The target is an MPN domain-containing protein from Bacteria.

Target sequence: MDARVGLWYKLLPLFGGGWPVKLVINELDLRKFKRKASRFYPREIYGVLLGKKLKNNTYKIIKIVIPPIREATYDYVIPDYEEIDRIVAQSGLRYIGSIHSHPQAPPTVSSHDYHYWDRDLVVGILSVRKRNVYKVTELKFWRKNACLPIKFKTFRPGEN

Starting binder, a 64-residue minibinder: MTQREILEVARQFTPDGARGFLRFARRAYEANRREHGGRATPRFRTNYLRVRRALLQALAERAQ

Predicted starting complex, target first:
């Protein structure tokens, strides 16, 4: 890493900190994704974020769908992108981005993650850490090259 | 940040670093436009132009 990474963080707030992207996420689907991520530990899992755009740059994530996975290890995951396209087309929902897990790693963007930014408005990263007999999770959502995570909250299906 | 402060940061980039950030800033600007019906939000547009001006000035200074 060279000193230029630090310089990016001085200017990024002009593009990220003032860009009002917010998420409201289906709590049930998020819980399912977290359970699956814990079960697949130490392999990464991947989910597709489907929903709709609300006003004020807010996106409602209605469904999190886990597509077929072509390859998964402890530090990357490759989904079946043709199946993702099919899932999106059949859903009647907007493709908003993706979410994947980081076993024993922080919920921050790694060198393996930056290819997601070609397709995804947002990328969710779920850290899964083993603490004795159970696992602890931490979740953050990001936009490309943002220095701060996106603010998000949850909703329960049937509540607006 | 004032324009002077942005320029001070811009001058600390290497030429390749400045060009890399310009590519990022341009992509971010275009994404903002797409999200807002083809026109960037006023604050984002202003910040993009200020950063672009500073990085281009810093690059021009190094070419001399």
């Amino acid at each position: 890493m060279d000193a230029r990474v630090g310089l990016w963080y001085k200017l990024l707030p002009l593009f990220g900190g003032g860009w009002p992207v917010k998420l409201v996420i289906n709590e049930l689907d998020l819980r399912k994704f977290k359970r699956k991520a814990s079960r697949f530990y130490p392999r990464e899992i991947y989910g597709v974020l489907l929903g709709k755009k609300l006003k004020n740059n807010t996106y409602k994530i209605i469904k999190i769908v886990i597509p077929p996975i072509r390859e998964a290890t402890y530090d990357y995951v490759i989904p079946d992108y043709e199946e993702i396209d099919r899932i999106v087309a059949q859903s009647g929902l907007r493709y908003i981005g993706s979410i994947h897990s980081h076993p024993q790693a922080p919920p921050t963007v790694s060198s393996h993650d930056y290819h997601y930014w070609d397709r995804d408005l947002v990328v969710g990263i779920l850290s899964v850490r083993k603490r004795n007999v159970y696992k602890v999770t931490e979740l953050k959502f990001w936009r490309k090259n943002a220095c701060l995570p996106i603010k998000f909250k949850t909703f329960r299906p049937g509540e607006n | 940040m004032t324009q002077r402060e942005i320029l001070e940061v811009a001058r600390q980039f290497t030429p390749d670093g400045a060009r890399g950030f310009l590519r990022f800033a341009r992509r971010a600007y275009e994404a903002n436009r797409r999200e807002h019906g083809g026109r960037a939000t006023p604050r984002f547009r202003t910040n993009y132009l200020r950063v672009r001006r500073a990085l281009l000035q810093a690059l021009a200074e190094r070419a001399q």

The structures and the binding changes described here all come from a structure prediction model's view of each variant's interface; nothing was measured.

The first design carried T14S/F44A, one substitution in a loop and one in the binder's third helix. As far as binding the target goes, T14S/F44A was predicted to be neutral. The starting binder had no settled pose on the target, and neither did this variant, so there were no contacts to explain the result. The start remained the baseline.

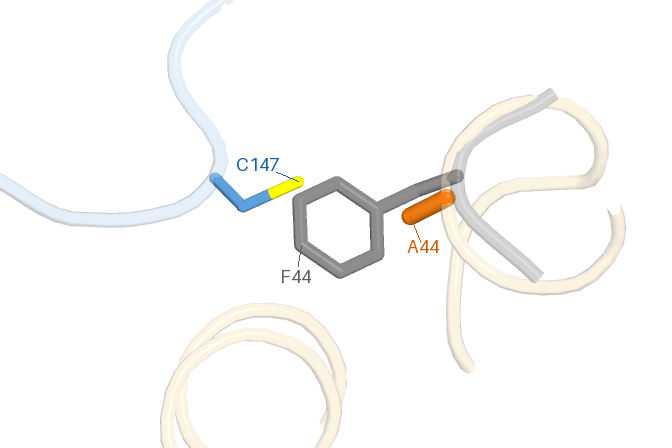
Close-up of F44A with the old binder laid onto the new pose: old side chain gray, new one orange, and the target's Cys147 blue. Here and below, any dashes link polar atoms that lie close in one sampled model; the text counts only contacts that most of the models share.

Next came F21I/F24Y, both in the second helix. Computed F21I/F24Y against the baseline; the prediction was plainly negative for binding. Position 21 gave up an aromatic ring for a smaller aliphatic side chain, while position 24 kept its ring and gained a hydroxyl. With no reliable pose before or after, the drop couldn't be traced to either one. The baseline stayed put.

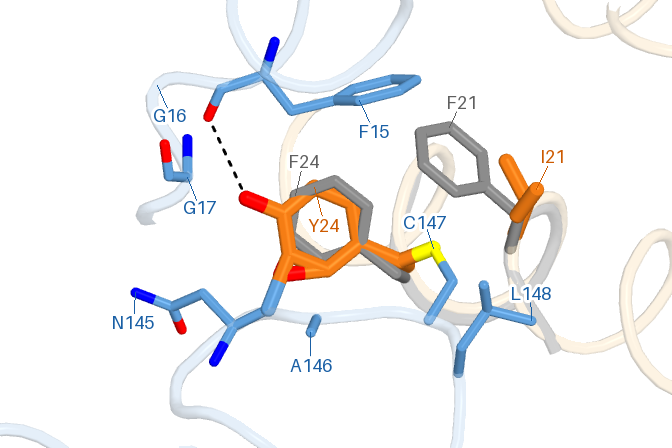
Close-up of F24Y and F21I with the old binder laid onto the new pose, showing the target's Phe15, Gly16, Gly17, Asn145, Ala146, Cys147 and Leu148.

The following design was A31L/N47S, which put a larger greasy side chain in helix 2 and a smaller polar one in helix 3. Bottom line on A31L/N47S: predicted binding was unaffected. Again there was no dependable pose in either version, so this said little about what those positions prefer once the binder is docked. Neither substitution was kept.

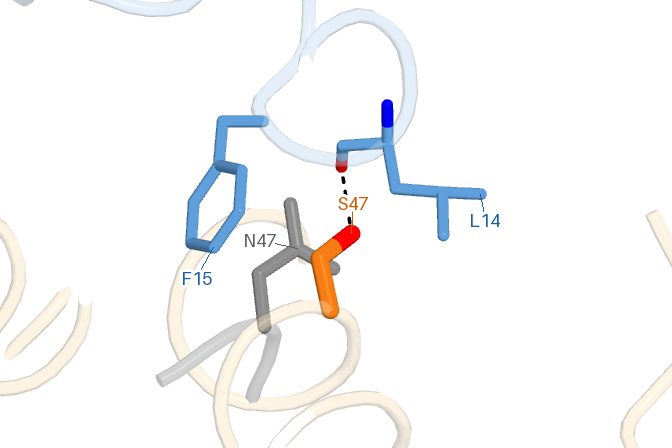
Close-up of N47S, with the target's Leu14 and Phe15.

Then A25I/R27E, again in helix 2. The second of these swapped a positive charge for a negative one. What happened to predicted binding with A25I/R27E is that it stayed about where it was. Even a full charge reversal registered no clear change, and the model still placed neither version with confidence. The baseline was still the starting binder.

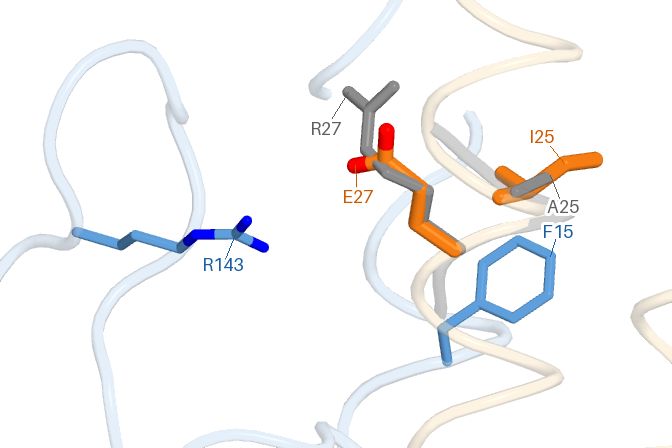
Close-up of A25I and R27E with the old binder laid onto the new pose, showing the target's Phe15 and Arg143.

The next design combined F24Y/R27S. Against the baseline, F24Y/R27S likely won on binding, and by a large margin. Now there was a pose to read. The binder's Tyr24 sat against the target's Trp8 and Leu12 and hydrogen-bonded to its Arg94. One step along the helix, Ser27 rested on the target's Arg94 and Tyr95, and its side chain hydrogen-bonded to the backbone of Tyr95. A plausible reading is that small or ringed side chains with a hydroxyl suit this polar edge. F24Y had already appeared in a losing pair, so the gain can't be credited to it alone. This pair became the baseline.

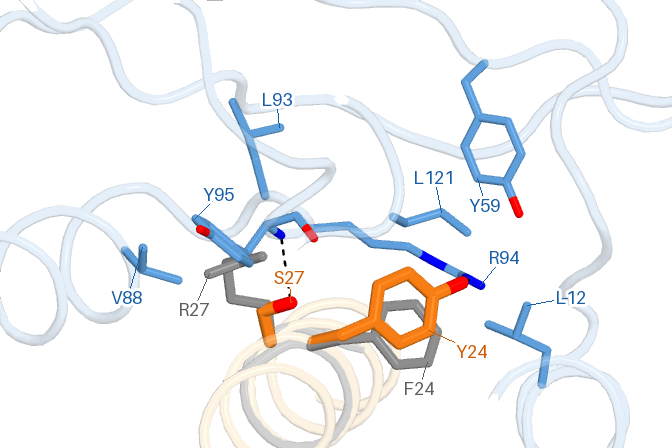
Close-up of F24Y and R27S with the old binder laid onto the new pose, showing the target's Leu12, Tyr59, Val88, Leu93, Arg94, Tyr95 and Leu121.

On that baseline came S27Y/N47F. As far as binding the target goes, S27Y/N47F was predicted to be strongly detrimental. Ser27 had the contacts just described, and the binder's Asn47, in helix 3, had packed on the target's Leu14 and hydrogen-bonded to its backbone. With both replaced by large aromatics, the confident pose was gone. Bulk at 27 and the loss of Asn47's polar group may both have hurt, but the pair doesn't separate them. The baseline was unchanged.

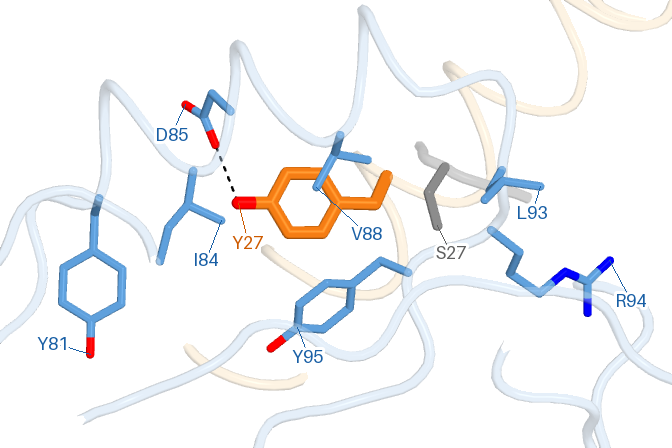
Close-up of S27Y, with the target's Tyr81, Ile84, Asp85, Val88, Leu93, Arg94 and Tyr95.

Next, F13M/G17S, where a loop meets the start of helix 2. Computed F13M/G17S against the baseline; the prediction was positive for binding, a plain gain. Phe13 had covered the target's Leu7, Trp8 and Leu11, whereas Met13 kept only Leu7. Gly17 had made just slight contact with the target, but Ser17 formed two hydrogen bonds to Trp8, one from its backbone and one from its side chain. The added hydroxyl probably helped, though the two substitutions were never tested apart. Elsewhere, the binder's Arg34 picked up a hydrogen bond to the backbone of the target's Gln90, while Asp16 lost a salt bridge to Arg119. Both substitutions were carried forward.

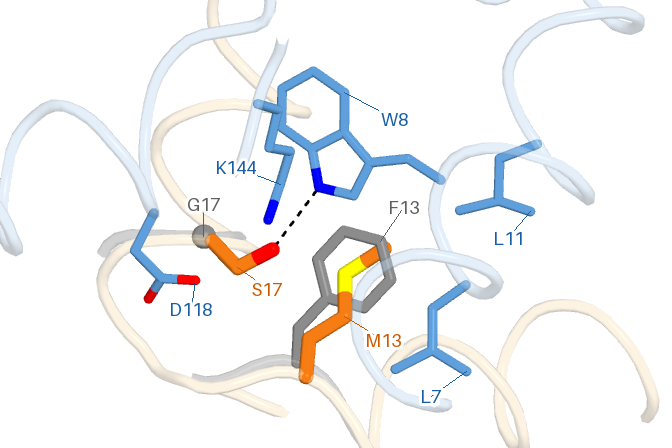
Close-up of F13M and G17S, with the target's Leu7, Trp8, Leu11, Asp118 and Lys144.

After that, F21P/Y24F. Bottom line on F21P/Y24F: much poorer binding, by prediction. In the baseline, Phe21 filled a greasy patch made by the target's Trp8, Leu11, Leu12 and Phe15, and Tyr24 held its hydrogen bond to Arg94. The variant had no trustworthy pose. Proline fits poorly inside a helix, which is a likely part of the trouble, but the lost hydroxyl at 24 may have contributed too. The baseline held.

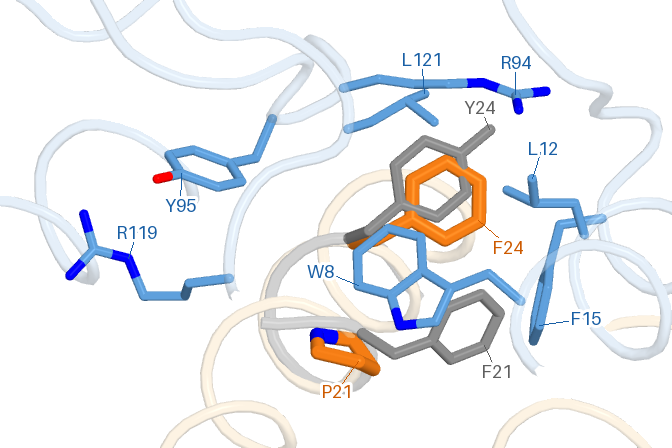
Close-up of Y24F and F21P with the variant laid onto the earlier design's pose, showing the target's Trp8, Leu12, Phe15, Arg94, Tyr95, Arg119 and Leu121.

Then M1W/A31S, at the binder's first residue and in helix 2. What happened to predicted binding with M1W/A31S is that it hardly moved. Met1 had packed on the target's Leu11; Trp1 reached both Lys10 and Leu11. Ser31 gained a hydrogen bond to the backbone of Gly92 and packed on Leu93, where Ala31 had made only light contact. Those extra contacts brought no predicted benefit, and the contacts don't say why. Neither substitution was adopted.

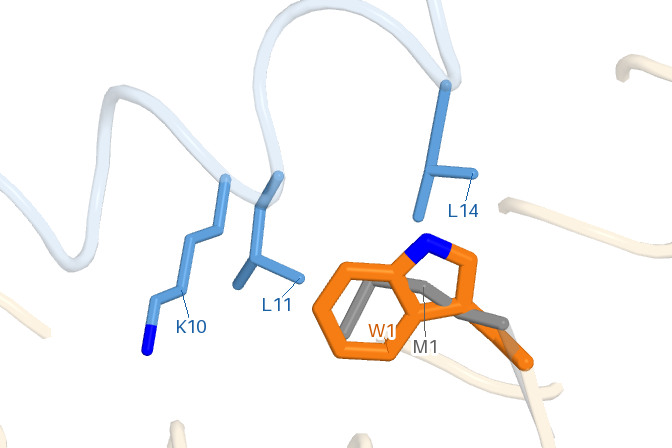
Close-up of M1W, with the target's Lys10, Leu11 and Leu14.

The next design was Y24F/R43A. Against the baseline, Y24F/R43A likely lost on binding, and heavily. Phe24 still found greasy company in the target's Trp8, Leu12, Tyr114 and Trp117, but the hydrogen bond to Arg94 was gone. Arg43, in helix 3, had hydrogen-bonded to the backbone of the target's Pro13, and Ala43 touched nothing steadily. The whole pose shifted, and the binder's Met1, Val9 and Gln12 lost contacts. Two lost polar links are a reasonable explanation, without telling us which mattered more. The baseline stood.

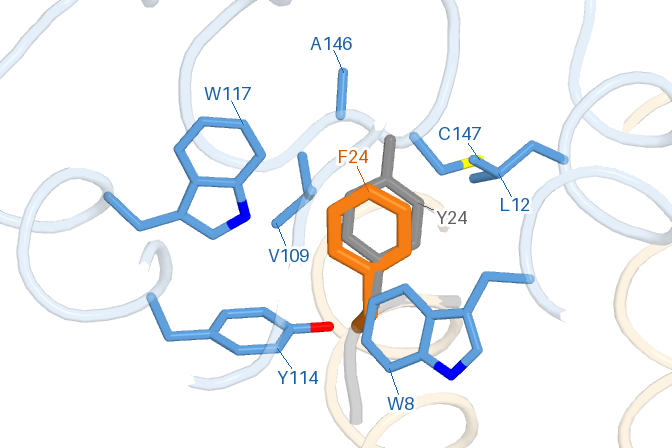
Close-up of Y24F with the old binder laid onto the new pose, showing the target's Trp8, Leu12, Val109, Tyr114, Trp117, Ala146 and Cys147.

Back in helix 2, S17F/G20S was next. As far as binding the target goes, S17F/G20S was predicted to be severely detrimental. Ser17 had its pair of hydrogen bonds to the target's Trp8, and Gly20 sat lightly beside Trp8 and Arg119. No confident pose survived the change. Phenylalanine is much larger than serine and has no hydroxyl, so it probably suited this spot badly, though G20S could share the blame. The baseline stayed.

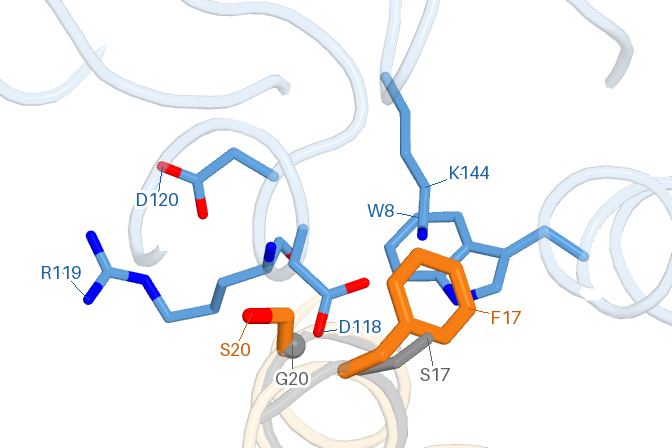
Close-up of S17F and G20S with the variant laid onto the earlier design's pose, showing the target's Trp8, Asp118, Arg119, Asp120 and Lys144.

Next came T14R/R62M. Computed T14R/R62M against the baseline; the prediction was positive for binding, again a plain gain. Thr14 had made one hydrogen bond to the target's Asp118. Arg14 formed salt bridges with both Asp2 and Asp118 and a hydrogen bond to Tyr114, at the cost of sitting near the like-charged Arg4. Position 62 had no steady contact with the target either way. A positive charge facing two acids is the likelier source of the gain, though R62M wasn't tested separately. Both went into the new baseline.

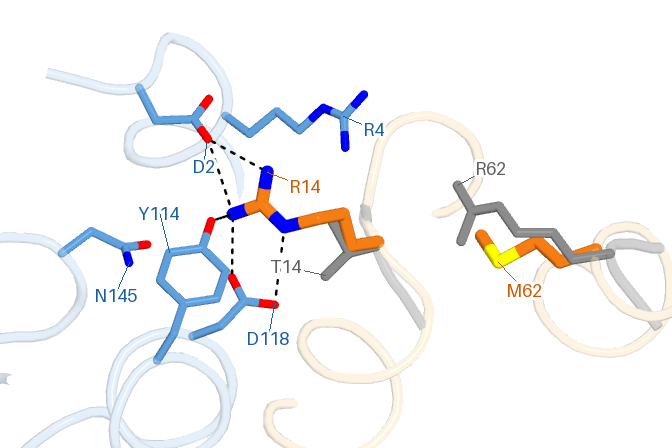
Close-up of T14R and R62M, with the target's Asp2, Arg4, Tyr114, Asp118 and Asn145.

Helix 3 came up again with F44L/N47D. Bottom line on F44L/N47D: far poorer binding, as predicted by the model. Leu44 still packed on the target's Phe15, as Phe44 had. Asp47 kept its packing on Leu14 but lost both the hydrogen bond to that residue's backbone and the contact with Phe15. Swapping a neutral amide for a negative charge may explain much of this, but the smaller side chain at 44 can't be excluded. The baseline remained.

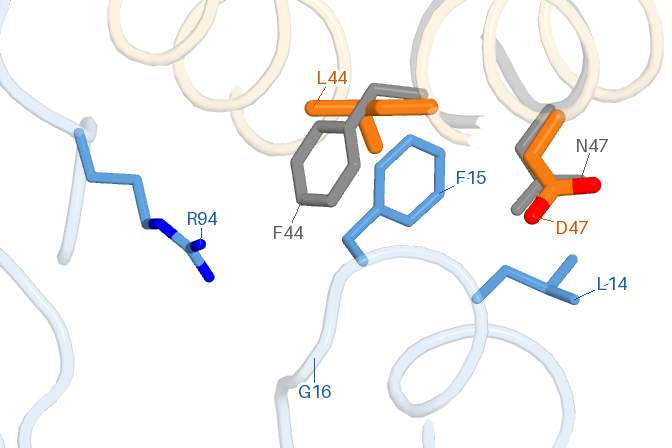
Close-up of N47D and F44L, with the target's Leu14, Phe15, Gly16 and Arg94.

The design after that was V9L/S17Y. What happened to predicted binding with V9L/S17Y is that it went down sharply. Leu9, in helix 1, packed on the target's Lys10 and Leu11 instead of Leu7 and Leu11. Tyr17 actually made more contacts than Ser17, spreading over the target's Arg4, Leu7, Trp8, Asp118 and Lys144, with hydrogen bonds to the backbones of Arg4 and Trp8. Meanwhile, the binder's Met1 and Ile6 lost their packing on Leu14. Perhaps the larger side chain disturbed its surroundings; the local contacts alone wouldn't have foretold the drop. The baseline didn't change.

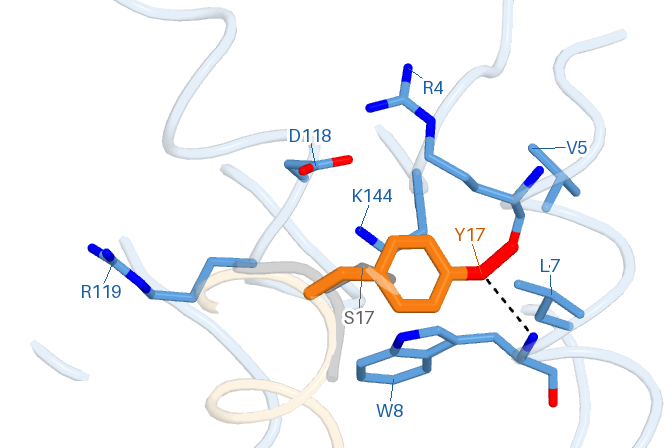
Close-up of S17Y, with the target's Arg4, Val5, Leu7, Trp8, Asp118, Arg119 and Lys144.

Then R14P/G20A. Against the baseline, R14P/G20A likely lost on binding, and by a wide margin. Proline can't supply the positive charge that Arg14 had offered to the target's Asp2 and Asp118, and the confident pose disappeared. That missing charge is a sensible suspect, with G20A as an unresolved partner. Arg14 and Gly20 both stayed.

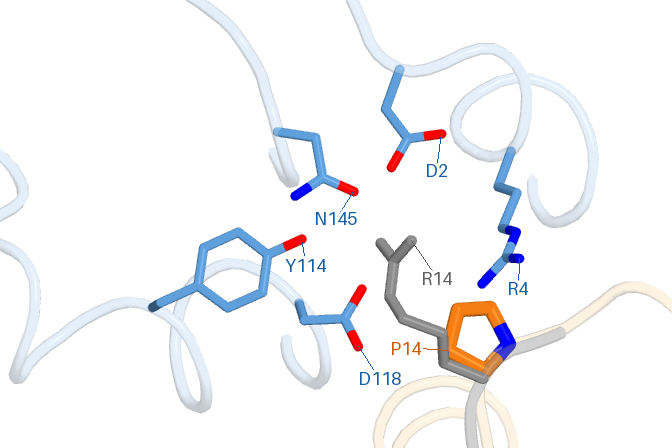
Close-up of R14P with the variant laid onto the earlier design's pose, showing the target's Asp2, Arg4, Tyr114, Asp118 and Asn145.

Q12N/F21L followed. As far as binding the target goes, Q12N/F21L was predicted to be detrimental, a plain loss rather than a collapse. Asn12 kept the packing on the target's Leu7 that Gln12 had made. Leu21 held on to Trp8 and Leu11 but no longer reached Leu12 or Phe15. The smaller, non-aromatic side chain probably filled the patch less well, though Q12N came along with it. The baseline was kept.

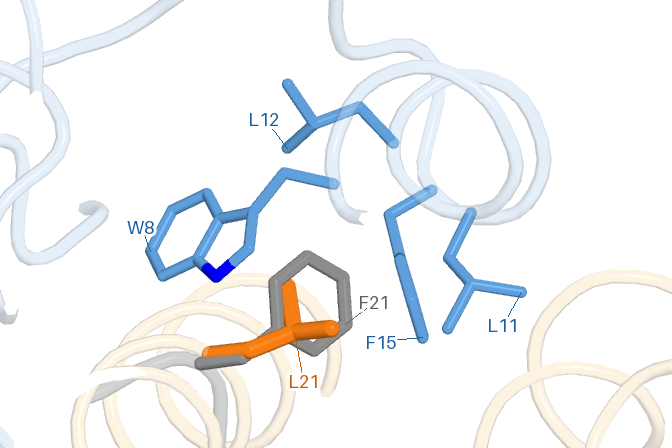
Close-up of F21L, with the target's Trp8, Leu11, Leu12 and Phe15.

That was the last design, so the overall best was the one carrying F13M/T14R/G17S/F24Y/R27S/R62M, predicted to bind far better than the start and with a confident modelled interface.

Final binder: MTQREILEVARQMRPDSARGFLRYARSAYEANRREHGGRATPRFRTNYLRVRRALLQALAEMAQ

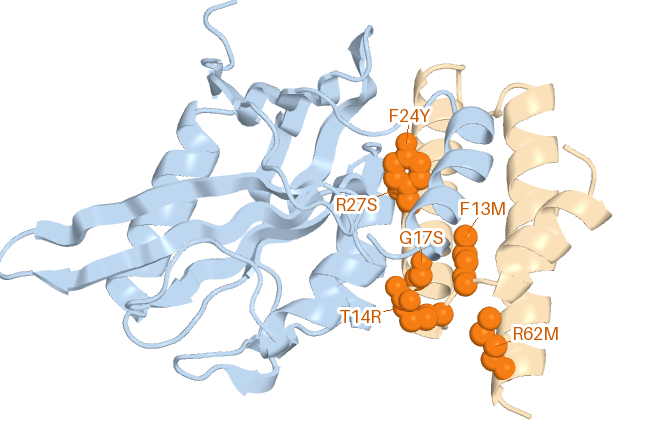
The whole final complex, with the target in pale blue, the binder in pale orange, and the side chains that differ from the start as orange spheres.

So what does this target want from a binder? The predictions favor a greasy face with polar contacts around it. At 21, a phenylalanine suits the patch formed by the target's Trp8, Leu11, Leu12 and Phe15; isoleucine, leucine and proline each came with a predicted loss. At 24, tyrosine looks best, pairing its ring with a hydrogen bond to Arg94, and both returns to phenylalanine went badly. Position 27 favors a small hydroxyl side chain beside Tyr95, and 17 favors another beside Trp8. At 14, a positive charge suits Asp2 and Asp118. At 47, asparagine fits the backbone of Leu14.

The things to avoid, on these predictions, are large aromatics at 17 and 27, proline at 14 and 21, and an acid or a phenylalanine at 47. Position 1 looks more forgiving, as does serine at 31. Every one of these substitutions was tested alongside another, so each lesson is a well-motivated lead, not an isolated effect. And extra contacts, as Tyr17 showed, don't guarantee a better prediction.